The target is an HTH cro/C1-type domain-containing protein.

Target sequence: MNIKPIRNDDDLQAAFRRLEAIFQAEPGTPEADEMEVLVTLIEVYENRHYPIHPANPIDAIKFCMDQQGLTPRDLERYIGPSGRVSEVLNGKRGLSLSMIKRLHDGLRIPYESLLASA

Starting binder sequence: MSEEEALEIVLNEFKKYWNALMGAKLPVKNRAKGRMLAKKIIEGKDFTVKELKEIGKKIYKKVAEEYEKELQ

Structure prediction before any mutation:
């Protein structure tokens, strides 16, 4: 196993290419050990150079609706009457803490996304 | 459209759904799995942008379900 540092984006791309080539290696092989090292090096580099931003709460609700086959009418039990649902989905009304709790509990949308200030 | 450009569209949609619905950064292992699945699906085929985004949503669902099973 040759260990190479990741110093720049070219090194990052090479590390990803190697990871993809060995991704399905059997546990207990030298390739599986190399895969674990590559994952660690990539994570350190990306956390330093490409931090992520929190999701938009409205997008999280819409993506949840898409994944579960829900309509705005289905949101009424979590948010309120259809006018309020519309205002929330169009960004004209913020989420109350009670709405956030009901959306999280009922639809399993993470608090991290519902509380983000996009 | 090149295969690499198509792959980027799929993976961007996958990452967007993960960020929104998992509430955490997409781990490198799960991203690598999603990339491999996407390459297999799109290899040697033509897709519209809309179709590529639908593929990204399906990859999110499959990878997220596997991730959640591993946590149990």
């Amino acid at each position: 196993m040759n260990i190479k540092p990741i110093r720049n984006d070219d090194d990052l791309q090479a590390a990803f290419r190697r990871l993809e080539a060995i991704f399905q290696a059997e546990p207990g092989t030298p390739e599986a050990d190399e895969m674990e090292v590559l994952v660690t090096l990539i994570e350190v580099y990306e956390n330093r150079h490409y931090p992520i931003h929190p999701a938009n709460p409205i997008d999280a609700i819409k993506f949840c609706m898409d994944q579960q086959g829900l309509t705005p009418r289905d949101l009424e039990r979590y948010i309120g009457p259809s006018g309020r649902v519309s205002e929330v989905l169009n960004g004209k009304r913020g989420l109350s803490l009670s709405m956030i709790k009901r959306l999280h509990d009922g639809l399993r949308i993470p608090y991290e996304s519902l509380l983000a200030s996009a | 459209m090149s295969e690499e450009e198509a792959l980027e569209i799929v993976l961007n949609e996958f990452k967007k759904y993960w960020n929104a619905l998992m509430g955490a950064k997409l781990p490198v292992k799960n991203r690598a799995k999603g990339r491999m699945l996407a390459k297999k699906i799109i290899e040697g085929k033509d897709f519209t942008v809309k179709e590529l985004k639908e593929i990204g949503k399906k990859i999110y669902k499959k990878v997220a379900e596997e991730y959640e099973k591993e946590l149990q």

All structures and binding outcomes described here are computed predictions, not measurements.

The first mutant carries E68L, in the binder's third helix, where Glu68 has no stable contact with the target. The predicted verdict on E68L is reduced binding, so the starting design remains the incumbent, the best design so far. The mutant cannot be placed reliably on the target, leaving no contacts to explain the loss.

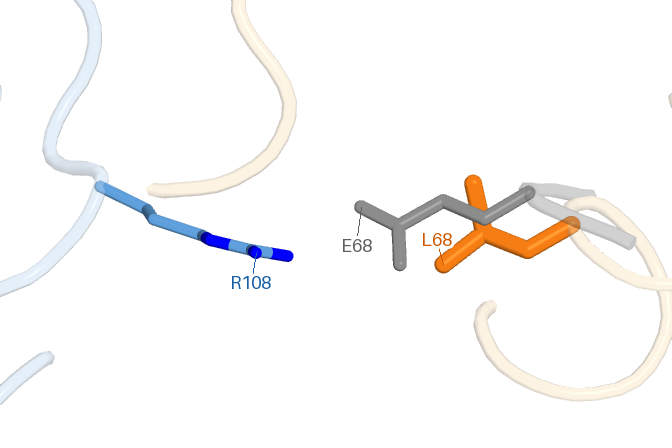
E68L beside target Arg108, with the old side chain gray, the new one orange and the target blue. The close-ups each come from a single predicted structure, whose polar contacts are dashed; the description keeps to bonds found in a majority of the models.

Next, M22L is paired with E68D. Binder Met22, in the first helix, only grazes target Pro110, and binder Glu68 has no lasting partner. Basically, the pair pushes predicted binding downward. The new side chains behave much like the old, while binder Lys61 gains packing against target Gln67 and binder Tyr17 loses it against target Asp66. Neither replacement can be singled out.

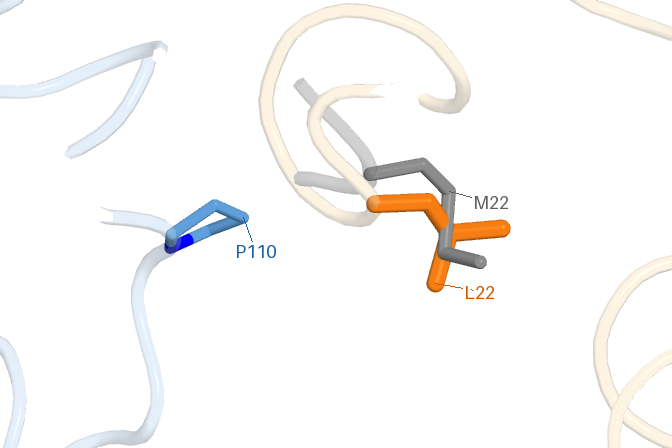
M22L beside target Pro110.

R31Q changes a second-helix arginine that lies against target Phe16 and forms a salt bridge with target Glu46. Binding-wise, the R31Q mutant is predicted to be greatly improved, and it becomes the incumbent. Gln31 keeps both partners, now holding the glutamate by a hydrogen bond. Binder Ala32 and Arg35 gain contact with target Phe16, and binder Met36 with target Glu20, although binder Tyr17 stops packing against target Asp66. The shorter side chain may let the helix settle closer, which could be worth more than a salt bridge.

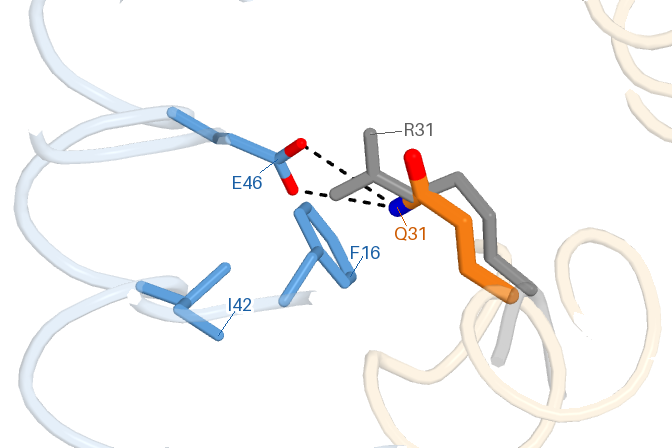
R31Q with target Phe16, Ile42 and Glu46.

V28L and M36Y both alter the second helix. Binder Val28 nestles among target Phe16, Val39, Ile42 and Glu43, while binder Met36 rests on target Glu20 and Phe23. Relative to the incumbent, this mutant is expected to bind far worse. Leu28 retains only target Val39 and Glu43, Tyr36 merely brushes its neighbours, and binder Gln31 loses its hydrogen bond. Extra bulk at either position may lift the helix away.

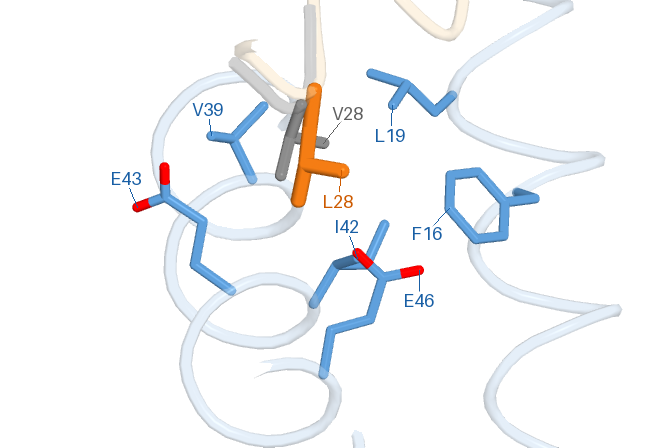
V28L amid target residues including Phe16, Val39, Ile42 and Glu43.

L21D comes with R35P. Binder Leu21 sits against target Phe63, Cys64 and Gln67. Binder Arg35 engages the target by a hydrogen bond to Gln13, packing with Phe16 and a salt bridge to Glu20. The computed verdict is sharply reduced binding. No trustworthy bound arrangement emerges. A charge on a largely hydrophobic patch and a proline within a helix are both plausible causes.

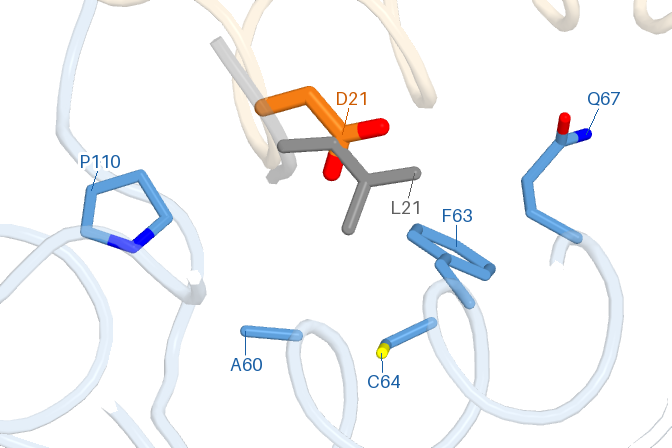
L21D overlaid on the earlier design's pose, near target Phe63, Cys64 and Gln67.

A20V and A32I enlarge two binder alanines. Ala20 touches target Ala60 and Phe63, and its backbone hydrogen-bonds to target Ser113; Ala32 touches target Phe16, Leu19 and Phe23. In essence, these replacements push modelled binding downward. Both keep their partners, and Val20 adds target Ala55. However, binder Val28 loses target Phe16, and binder Lys29 loses target Met35 and Val39, suggesting that the added volume displaces neighbouring residues.

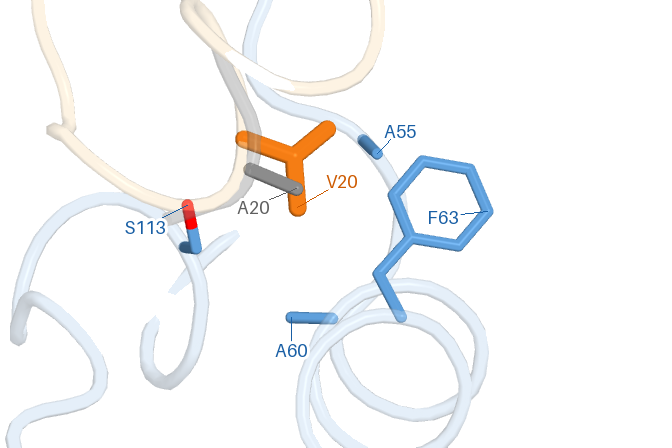
A20V with target Ala55, Ala60, Phe63 and Ser113.

Another mutant joins N19Y to A32M. Binder Asn19 hydrogen-bonds to the backbone of target His53, and binder Ala32 faces target Phe16, Leu19 and Phe23. In terms of predicted binding, the mutant is severely impaired. Tyr19 trades the hydrogen bond for packing against target His53 and Pro54. Met32 additionally reaches target Glu20, but binder Val28 and Lys29 suffer the same losses as in the previous mutant. The missing bond, crowding, or both could be responsible.

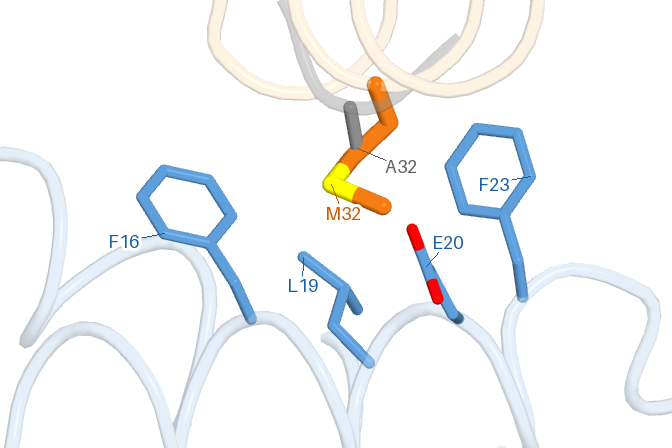
A32M with target Phe16, Leu19, Glu20 and Phe23.

F14I replaces a first-helix phenylalanine that has no persistent target contact. Compared with the incumbent, F14I is predicted to bind about the same, and it is not kept. Ile14 also stays clear of the target, which may be why it matters little despite some shifts in packing elsewhere.

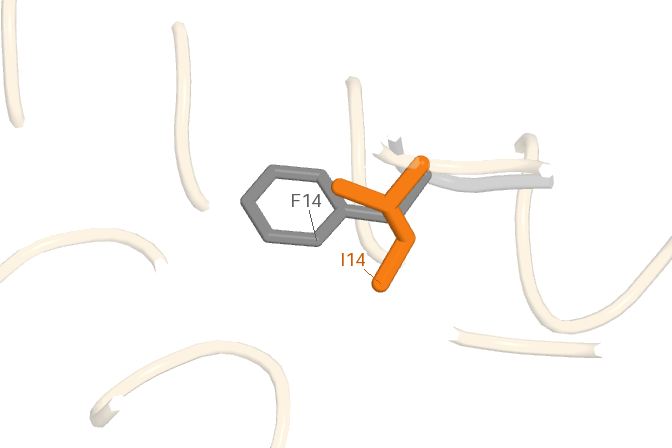
F14I, with no target residue near enough to draw.

L21A and R35A shorten two binder side chains: the leucine on target Phe63, Cys64 and Gln67, and the arginine on target Gln13, Phe16 and Glu20. The predicted verdict on the pair is much weaker binding. The binder again finds no dependable placement. Since alanine suits helices and adds no charge, at least one of the original side chains probably supplies important contacts.

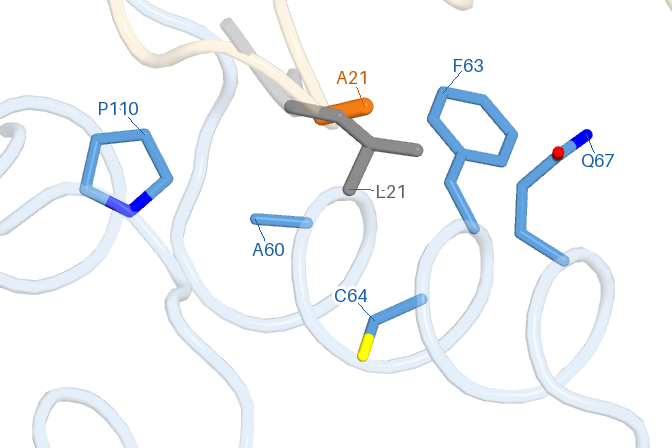
L21A superimposed on the earlier design's pose, near target Phe63, Cys64 and Gln67.

A32Y, on its own, puts an aromatic ring where the binder's methyl group meets target Phe16, Leu19 and Phe23. Basically, A32Y drives computed binding steeply downward. Tyr32 gains target Glu20 but loses Phe16, and binder Val28 and Lys29 again shed contacts. This isolates position 32, and suggests that a large residue there wedges the helix out of place.

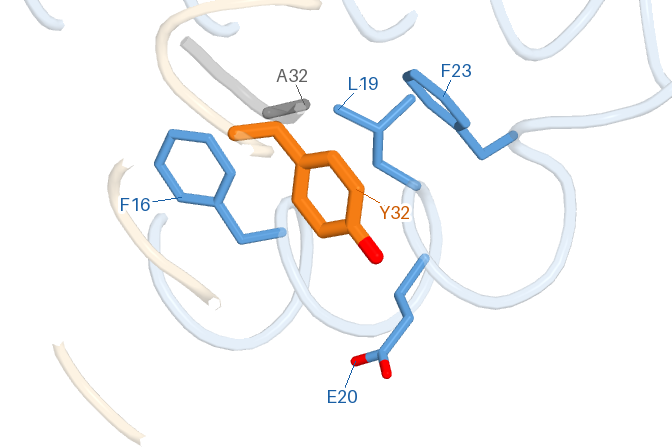
A32Y against target Phe16, Leu19, Glu20 and Phe23.

L21F exchanges the binder leucine that lies on target Phe63, Cys64 and Gln67. Binding-wise, the L21F mutant is predicted to be impaired. Phe21 keeps the first two partners but not the glutamine. A flat ring seems to fit this surface less well than a branched aliphatic chain, although both are hydrophobic.

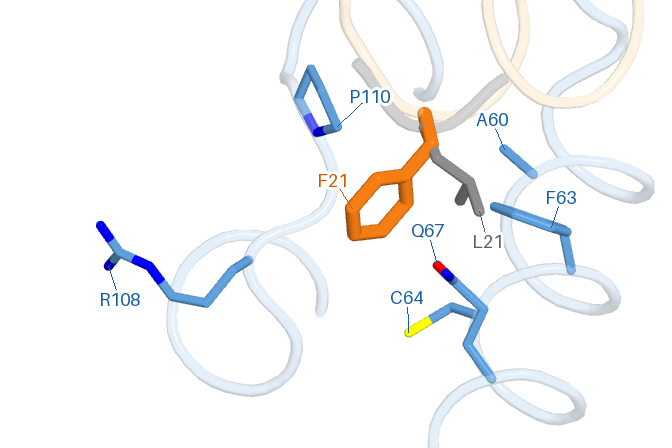
L21F among target residues including Phe63, Cys64 and Gln67.

L26E alters a binder loop, where Leu26 makes only glancing contact with target Ile52. Relative to the incumbent, L26E is expected to bind worse. Glu26 finds no steady partner, and binder Lys57 loses its packing and salt bridge with target Asp66, against which binder Tyr17 now packs. The loop may influence how the helices sit.

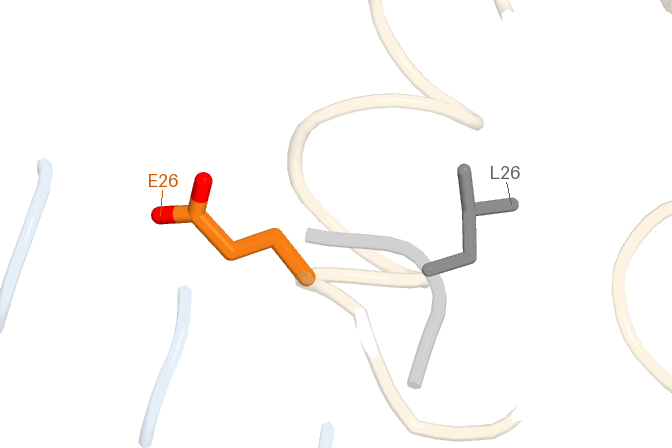
L26E, with the old binder overlaid on the new pose and no target residue close enough to draw.

A32W places the largest side chain at the binder site facing target Phe16, Leu19 and Phe23. The modelled verdict on A32W is greatly reduced binding. Trp32 keeps those partners and adds target Glu20, but the first helix's contacts rearrange. Binder Lys16 and Tyr17 pick up target Ala55, while binder Ala20 leaves target Ala60 and Phe63. Bulk at one patch apparently disturbs the other.

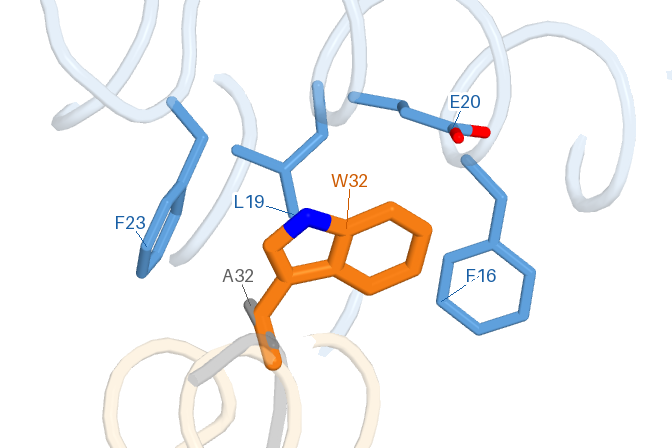
A32W with target Phe16, Leu19, Glu20 and Phe23.

Y17R arrives with A64K. Binder Tyr17 leans on target Phe63 and Gln67 and hydrogen-bonds to target Asp66; binder Ala64 has no regular target contact. Put simply, the pair pushes predicted binding upward, and both join R31Q in the incumbent. Arg17 stays on target Phe63, forms a salt bridge with target Asp66 and hydrogen-bonds to target Gln67. Binder Lys57 gains contacts there too, although binder Glu54 comes near the like-charged aspartate. Binder Lys64 remains unengaged, so the new salt bridge is an appealing explanation, but neither replacement is tested alone.

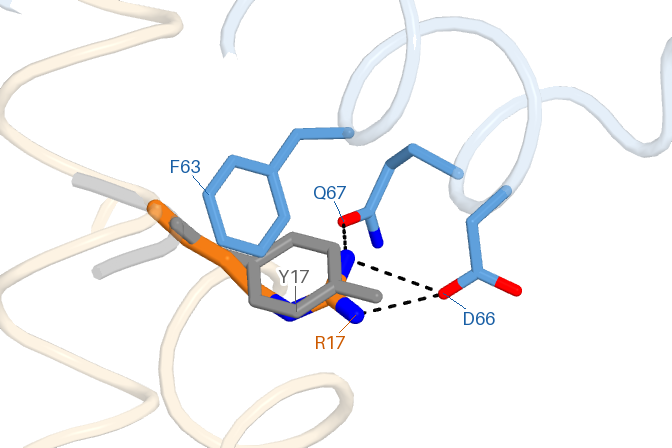
Y17R with target Phe63, Asp66 and Gln67.

E13Q is combined with A32L. Binder Glu13 skims target Phe63, and binder Ala32 still meets target Phe16, Leu19 and Phe23. As for binding, this mutant is predicted to be badly impaired. Gln13 stays peripheral, while Leu32 touches target Leu19 and Glu20 and loses both phenylalanines. That fits crowding at position 32, though E13Q may contribute.

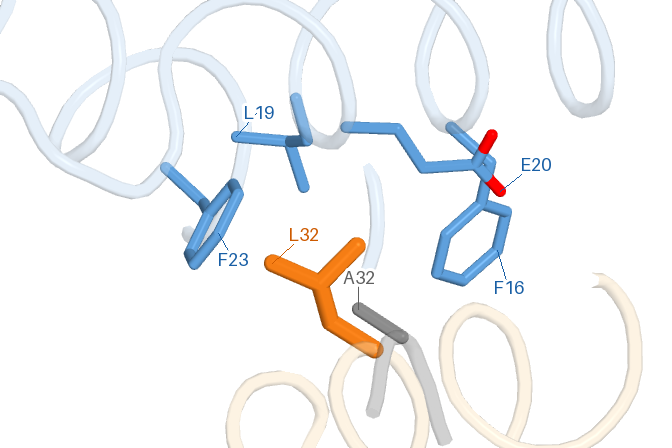
A32L beside target Phe16, Leu19, Glu20 and Phe23.

V28E introduces a charge where the binder's valine contacts target Phe16, Val39, Ile42 and Glu43. Against the incumbent, V28E is computed to bind far worse. Glu28 keeps only target Val39 and lies near target Glu46. Lost hydrophobic packing and charge repulsion probably outweigh a new salt bridge from binder Lys25 to target Glu43.

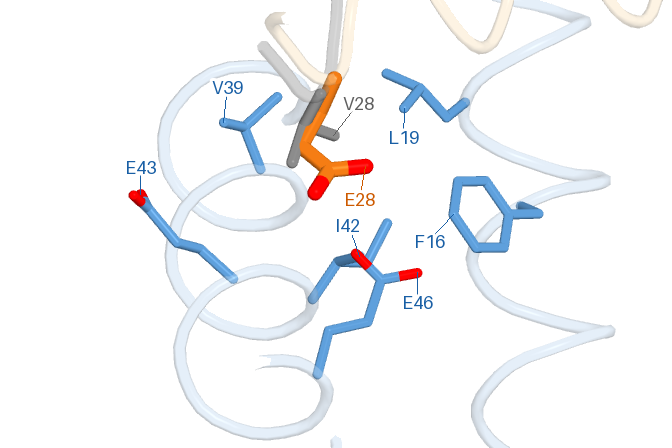
V28E among target residues including Phe16, Val39, Ile42 and Glu46.

K33L replaces a second-helix lysine resting on target Phe23. The predicted verdict on K33L is reduced binding. Leu33 still touches that ring, but neighbouring binder Ala32 loses target Phe16 and Phe23. The branched side chain may hinder the alanine's close approach.

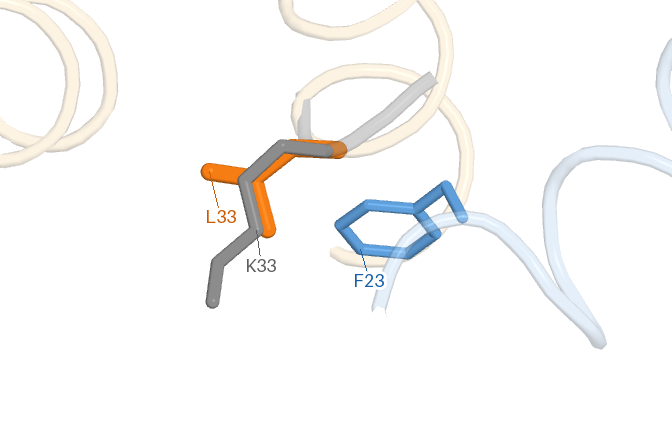
K33L beside target Phe23.

F14I now returns alongside N30V. Neither binder Phe14 nor binder Asn30, in the second helix, contacts the target consistently. Basically, the pair moves predicted binding upward, and both are kept. Neither new residue engages the target, so direct contacts do not explain the gain. F14I alone made little difference in an earlier incumbent, which hints at N30V or the combination, perhaps acting through the binder's own fold.

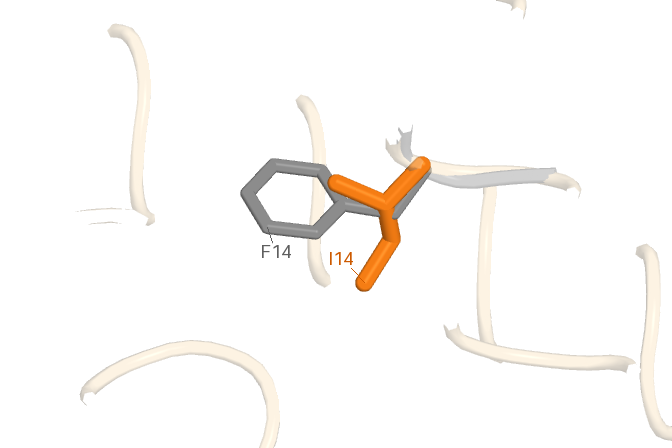
F14I, with no target residue within drawing range.

This incumbent, carrying F14I, Y17R, N30V, R31Q and A64K, is the best design overall. It is predicted to bind far better than the start, with a confidently modelled interface.

Final binder sequence: MSEEEALEIVLNEIKKRWNALMGAKLPVKVQAKGRMLAKKIIEGKDFTVKELKEIGKKIYKKVKEEYEKELQ

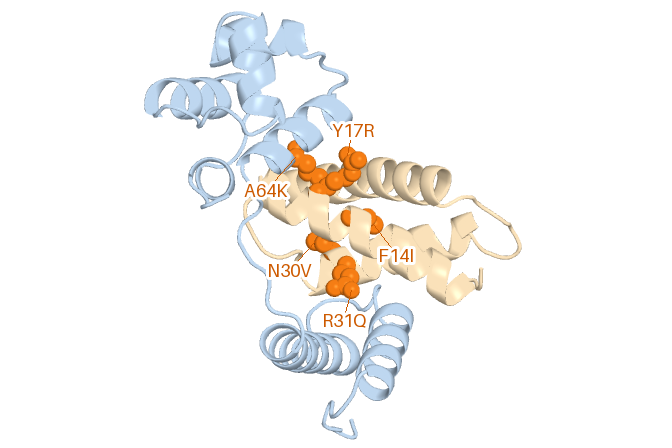
The whole final complex, with the target pale blue, the binder pale orange and side chains that differ from the start as orange spheres.

The predictions favor a binder that covers two patches on this target, each with a hydrophobic centre and polar edges. Around target Phe63, they favor binder Leu21 over an aromatic residue, with a small Ala20 beside it. The best design adds binder Arg17 and Lys57 facing target Asp66 and Gln67, and keeps binder Asn19 bonded to the backbone of target His53.

Around target Phe16 and Phe23, they favor a closely seated second helix: a compact hydrophobic valine at binder position 28, glutamine at 31 to hydrogen-bond with target Glu46, alanine at 32, and lysine over leucine at 33. Binder Arg35 and Lys39 complement the charge of target Glu20.

The clearest things to avoid in the binder are bulk at 32 and negative charge at 28. Glutamate at 26, leucine at 68, and removing Leu21 and Arg35 together are also disfavored. A larger side chain that reaches more of the target tends to lower predicted binding when it costs other residues their fit.